The target is a head decoration protein, a type of protein that sits on the outside of a bacteriophage capsid. The site addressed here centres on two strands near its N-terminus and the loop joining them, with further loops and a stretch of helix on the flanks.

Target sequence: MAIKKNVVLASTGATAGYHVIGNVSIDVLSGTTVASINSYVSEETHKAGKQALQLSASIAVEGVPEENEGAVSYIHRRLIEAKPADDKPVAGQPTLYNALDRYMLAGGVIVA

The binder is an antibody Fv, with this starting sequence: VH: QITLKESGPTLVKPTQTLTLTCTVSGFSLTQNIVHWIRQPPGKALEWLGVIFPNGTTHYNAAFMSRLTITKDNSKNQVVLTMNNMDPVDTATYYCARSEFDTGELDYWGQGTLVTVSS VL: DIQMTQSPSSLSASVGDRVTITCKASQDVFEFLAWYQQKPGKAPKLLIYDADDRHTGVPDRFSGSGYGTDFTFTISSLQPEDIATYFCQQLVVSPQTFGQGTKLEIK

Residues are numbered sequentially along each chain, not by an antibody scheme. Every structure and every change in binding described here is predicted by computation, not measured.

At the outset, heavy-chain Phe52 and His58 lie along the target's Val8 to Gly13 stretch, while light-chain CDR-L3 hydrogen-bonds to Gly13 and Thr15. Each candidate is compared with the parent sequence, meaning the best design so far, and a mutation is carried forward only if it improves on that parent.

The first candidate is light-chain S94P in CDR-L3, where the serine hydrogen-bonds to the backbone of target Gly13. As a result of S94P, predicted affinity increases, and this becomes the parent sequence. Proline gives up the hydrogen bond and rests against Gly13, which heavy-chain Phe52 now reaches too. Glycine leaves its backbone exposed, so a compact ring may fit well there while also stiffening the binder's loop.

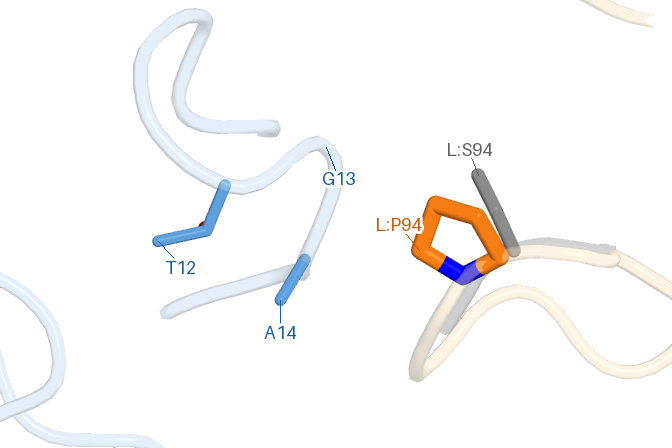
Light-chain S94P beside target Thr12, Gly13 and Ala14, with the old side chain in gray, the new one in orange and target residues in blue. These views use one predicted model apiece and draw its polar contacts as dashes; the text goes by what most predictions agree on, which may be fewer bonds.

Light-chain E31T changes a CDR-L1 glutamate that only grazes target Asn6. With the mutation in place, computed affinity worsens. Threonine makes no lasting contact with the target. The shorter side chain may be unable to reach the asparagine's amide, though so faint an original contact is thin evidence.

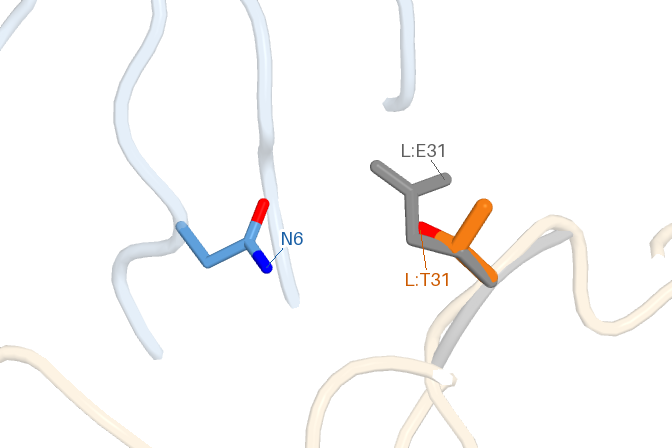
Light-chain E31T, shown with target Asn6.

In CDR-H3, heavy-chain T102D puts a charge where threonine lightly brushes target Asn6 and Val8. Judged against the parent sequence, this candidate's modelled hold is neither firmer nor looser. Aspartate brushes the same residues. Nearby, heavy-chain Asp101 gains contact with target Val7 while heavy-chain Phe100 loses target Met104, shifts that may offset each other.

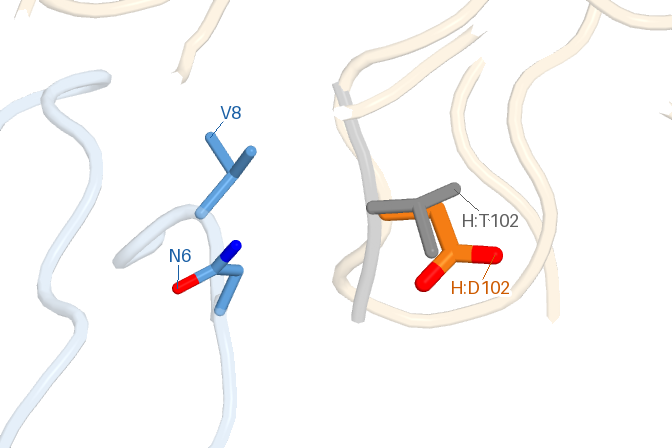
Heavy-chain T102D near target Asn6 and Val8.

Heavy-chain T56F enlarges a CDR-H2 residue that just reaches target Ala10. After this mutation, predicted affinity stays about level. The phenyl ring lies against Ala10 and Ser11, but covering these small loop residues apparently adds little. A new contact in a model need not mean a better design.

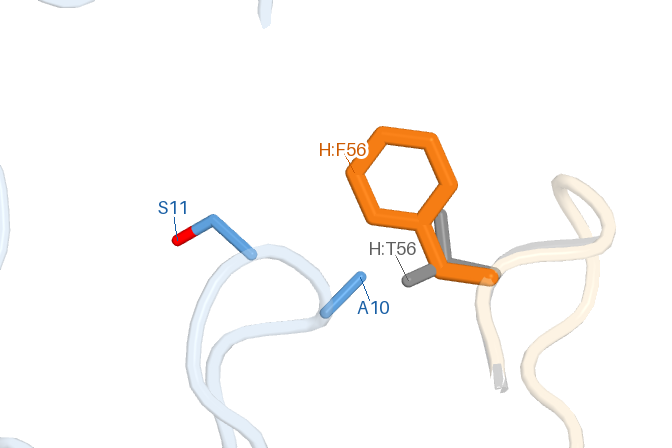
Heavy-chain T56F alongside target Ala10 and Ser11.

Also in CDR-H2, heavy-chain F52V replaces a ring that spans target Val8, Leu9, Ala10 and Gly13. Computed affinity for the target worsens sharply. The complex can no longer be modelled with confidence, so the valine's contacts cannot be described. A small branched side chain probably cannot cover the largely nonpolar stretch that the ring does.

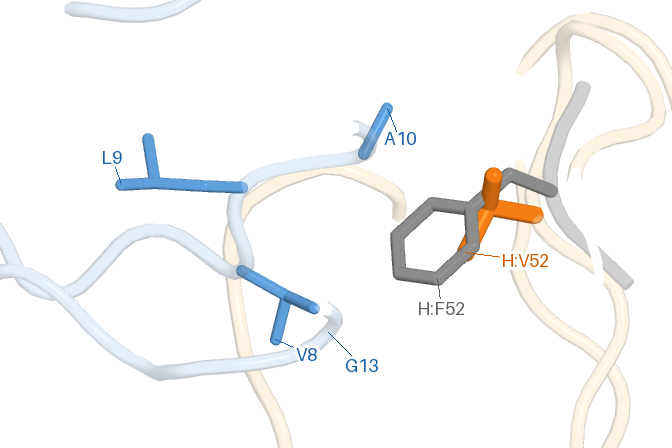
Heavy-chain F52V with target Val8, Leu9, Ala10 and Gly13.

Light-chain E31L returns to the glutamate at the edge of target Asn6, this time with a hydrophobic replacement. Compared with the parent sequence, the candidate's predicted grip is looser. Leucine still skims Asn6, and heavy-chain Phe100 loses contact with target Asp101. Since threonine and leucine both fall short, the position may favor glutamate's charge or its long polar reach.

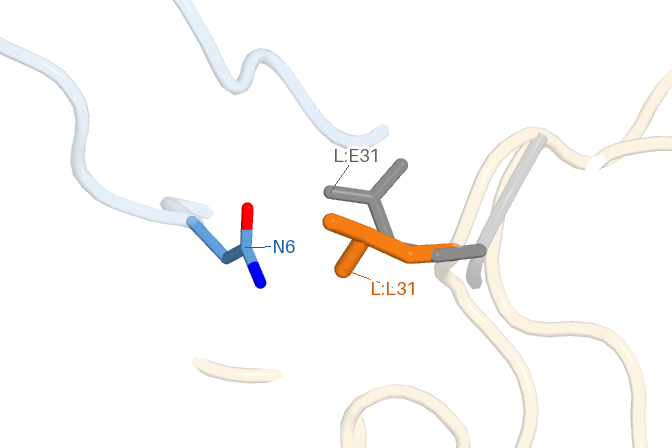
Light-chain E31L next to target Asn6.

Light-chain V93L lengthens a CDR-L3 side chain that has marginal contact with target Ala14. With V93L, expected affinity holds. Leucine only grazes Gly13 and Ala14, and light-chain Glu31 gains a hydrogen bond to target Asn6. Neither valine nor leucine engages the target closely, which may be why they are interchangeable.

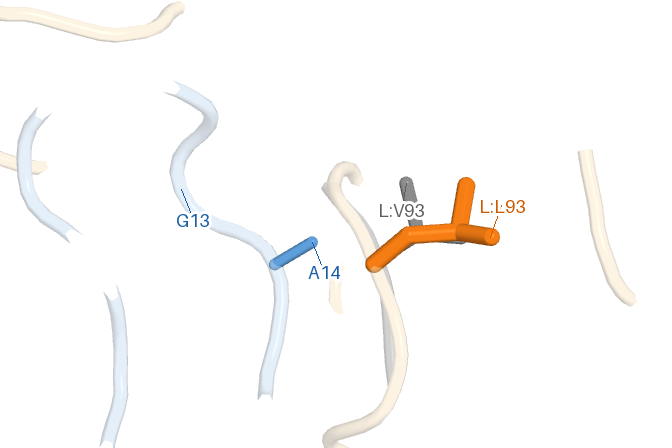
Light-chain V93L beside target Gly13 and Ala14.

Light-chain P94A removes the proline ring that sits against target Gly13. For this candidate, computed affinity declines. Alanine hardly reaches Gly13, and light-chain Gln96 loses its hydrogen bond to that residue's backbone. Serine and alanine both rank below proline, suggesting that smallness is not enough and that the ring's shape or rigidity matters.

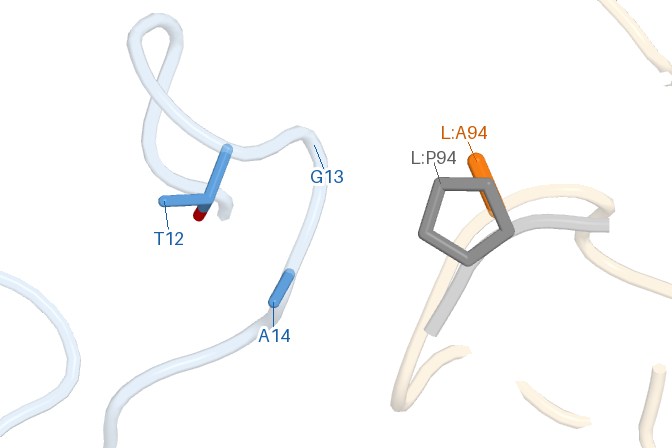
Light-chain P94A with target Thr12, Gly13 and Ala14.

In CDR-H1, heavy-chain Q31S shortens a glutamine that hydrogen-bonds to target Lys83. Set against the parent sequence, the modelled hold is much the same, so glutamine stays. Serine has no persistent contact with the target. The lost bond seems to be worth little, as is common when flexible polar side chains can bond to water instead.

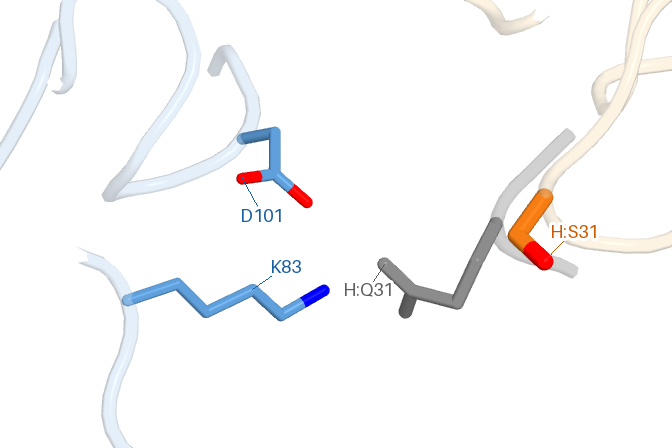
Heavy-chain Q31S, shown with target Lys83 and Asp101.

Light-chain F30N swaps out a CDR-L1 ring that rests on target Val41, Ser42 and Thr45. As a result, predicted affinity decreases. Asparagine keeps only a light touch on Val41 and Ser42. Light-chain Tyr67, in the framework, loses its hydrogen bond to target Glu44, although light-chain Glu31 gains one to target Asn6. This flank appears to need more nonpolar surface than a small amide offers.

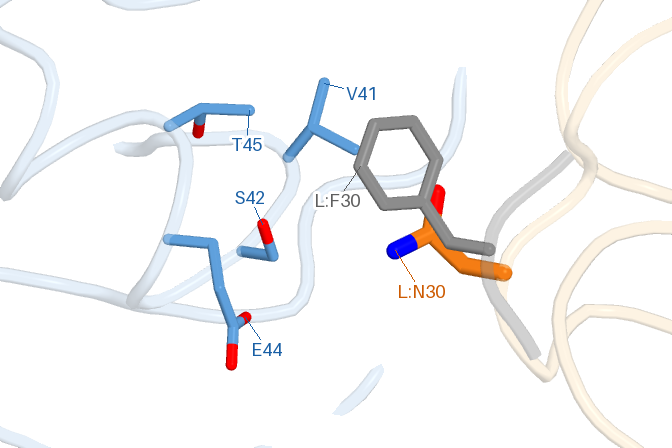
Light-chain F30N facing target Val41, Ser42, Glu44 and Thr45.

Heavy-chain G103V adds a side chain in CDR-H3, where glycine scarcely meets target Val8. Computed affinity for the target improves, and the mutation joins light-chain S94P in the parent sequence. Valine nestles against target Asn6, Val7, Val8 and Thr15. Heavy-chain Asp101 gains a backbone hydrogen bond to target Lys5 and contact with target Met104, while light-chain Gln96 loses its bond to target Gly13. The likely benefit is that valine fills space against the strands that glycine leaves empty.

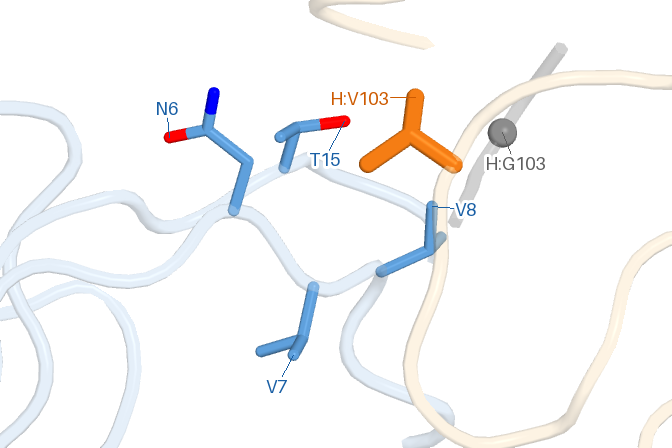
Heavy-chain G103V with target Asn6, Val7, Val8 and Thr15.

Heavy-chain D101Y replaces an aspartate that now lies against target Lys5 and Met104, making both a salt bridge and a backbone hydrogen bond with the lysine. Judged against the parent sequence, the predicted hold is firmer, and D101Y is carried forward. Tyrosine leaves Lys5, contacts Met104 and the target's own Asp101, and pairs backbone to backbone with target Val8. Heavy-chain Phe100 picks up target Lys83 and light-chain Phe32 picks up target Val41, while heavy-chain Val103 lets go of target Asn6 and Val7. A neutral aromatic side chain plausibly suits a surface of methionine and aspartate better than another negative charge does.

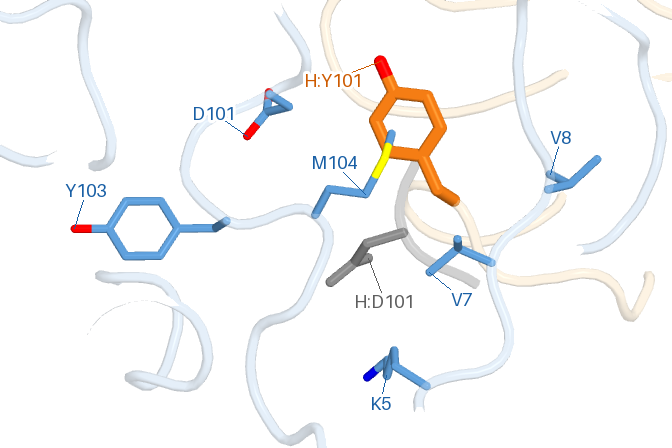
Heavy-chain D101Y among target Lys5, Val7, Val8, Asp101, Tyr103 and Met104.

Light-chain P94A is now tried in this updated parent, whose proline still rests on target Gly13. As a result of the mutation, predicted affinity falls steeply. Alanine again makes only faint contact. Heavy-chain Phe52 loses target Gly13 and heavy-chain Phe100 loses target Asp101 and Met104, though heavy-chain Val103 regains target Asn6 and Val7. The penalty is larger than before, perhaps because the proline helps set a pose on which the altered CDR-H3 depends.

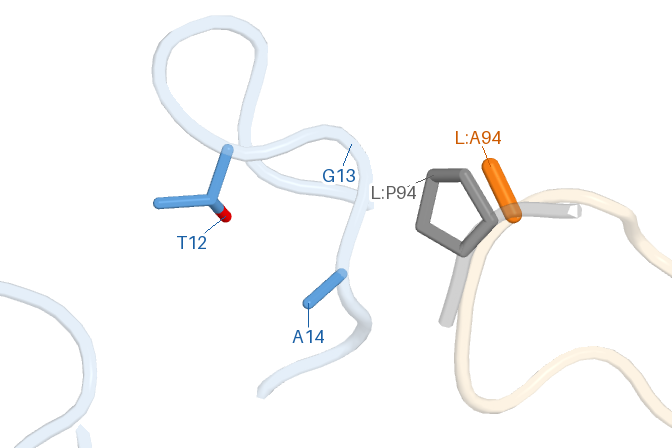
Light-chain P94A in the updated parent, beside target Thr12, Gly13 and Ala14.

Heavy-chain I33E introduces an acid in CDR-H1, where isoleucine is in slight contact with target Val8. With this mutation, computed affinity worsens greatly. Glutamate touches Val8 just as lightly, but other pairs separate: heavy-chain Gln31 from target Asp87, heavy-chain Val103 from target Thr15, and light-chain Phe32 from target Val41. Light-chain Gln96 recovers its bond to target Gly13. The direct contact does not explain so large a loss. A charge may be costly beside nonpolar Val8, or isoleucine may support the neighboring binder loops.

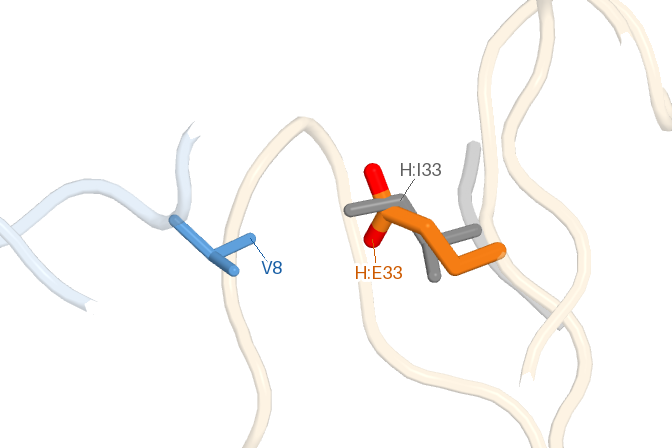
Heavy-chain I33E near target Val8.

Heavy-chain Y101F removes the hydroxyl from the tyrosine that contacts target Asp101 and Met104 and shares a backbone hydrogen bond with target Val8. Relative to the parent sequence, the modelled grip is far looser. Phenylalanine keeps Asp101 and Met104 and adds Val7, but the backbone bond is gone. Heavy-chain Gln31 also loses target Asp87, and light-chain Phe32 loses target Val41. The hydroxyl shows no hydrogen bond to the target in the parent, so its role is uncertain, but a polar tip may help seat the ring beside the target's aspartate.

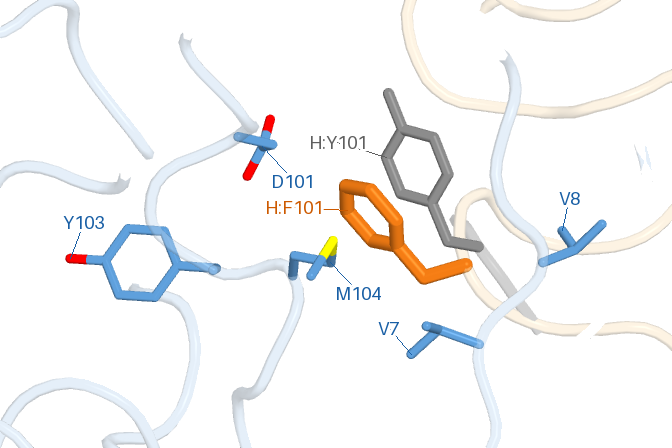
Heavy-chain Y101F with target Val7, Val8, Asp101, Tyr103 and Met104.

Heavy-chain F100L exchanges a CDR-H3 ring that lies against target Lys83, Asp101, Tyr103 and Met104 for an aliphatic side chain. With F100L, predicted affinity drops a long way. Leucine finds no stable contact, and the same neighboring pairs separate as with heavy-chain I33E. Heavy-chain Tyr101 gains contact with target Val7 and a hydrogen bond to target Asp101, and light-chain Gln96 bonds to target Gly13, without making up the loss. This patch seems to need the reach and flat face of a ring, beyond hydrophobicity alone.

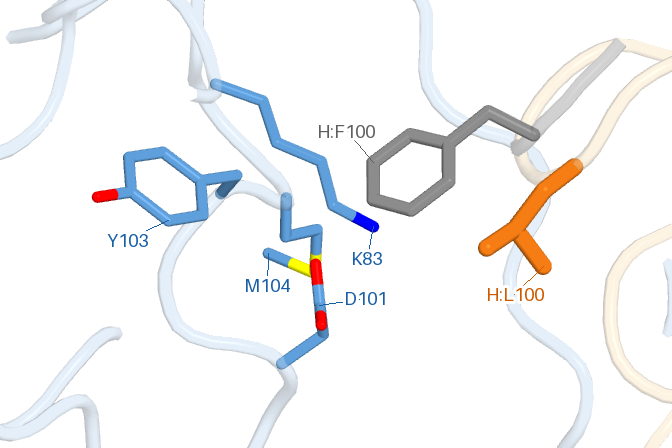
Heavy-chain F100L with target Lys83, Asp101, Tyr103 and Met104.

The best design overall combines light-chain S94P with heavy-chain G103V+D101Y. It is predicted to bind far better than the starting Fv, and its interface is modelled with confidence.

Its sequence is: VH: QITLKESGPTLVKPTQTLTLTCTVSGFSLTQNIVHWIRQPPGKALEWLGVIFPNGTTHYNAAFMSRLTITKDNSKNQVVLTMNNMDPVDTATYYCARSEFYTVELDYWGQGTLVTVSS VL: DIQMTQSPSSLSASVGDRVTITCKASQDVFEFLAWYQQKPGKAPKLLIYDADDRHTGVPDRFSGSGYGTDFTFTISSLQPEDIATYFCQQLVVPPQTFGQGTKLEIK

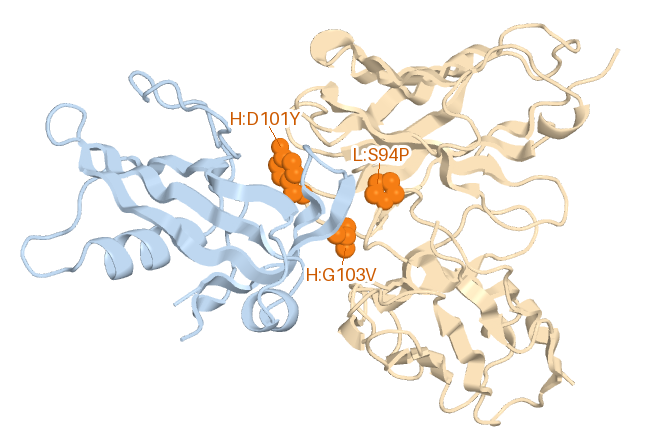
The whole final complex, with the target in pale blue, the binder in pale orange and the side chains that differ from the start as orange spheres.

For this target, the predictions favor aromatic side chains on separate patches: heavy-chain Phe52 along target Val8 to Ala10 and Gly13, heavy-chain Phe100 and Tyr101 around target Asp101 and Met104, and light-chain Phe30 on the flank from target Val41 to Thr45. Heavy-chain position 101 does best with tyrosine, ahead of both aspartate and phenylalanine. Close to the strands, compact nonpolar residues are preferred, with heavy-chain Val103 against target Val8 and Thr15, and light-chain Pro94 against target Gly13. Hydrogen bonds from heavy-chain His58 and light-chain Asp50, Leu91 and Val92 appear in both the starting and final models, although no candidate tests them.

The predictions argue against shrinking those rings, replacing light-chain Pro94 with alanine, putting an acid at heavy-chain position 33, or trading light-chain Glu31 for threonine or leucine. Positions 33 and 31 show that a residue with little direct contact can still matter. The mutations tried at heavy-chain positions 31, 56 and 102 and at light-chain position 93 make little difference to predicted binding.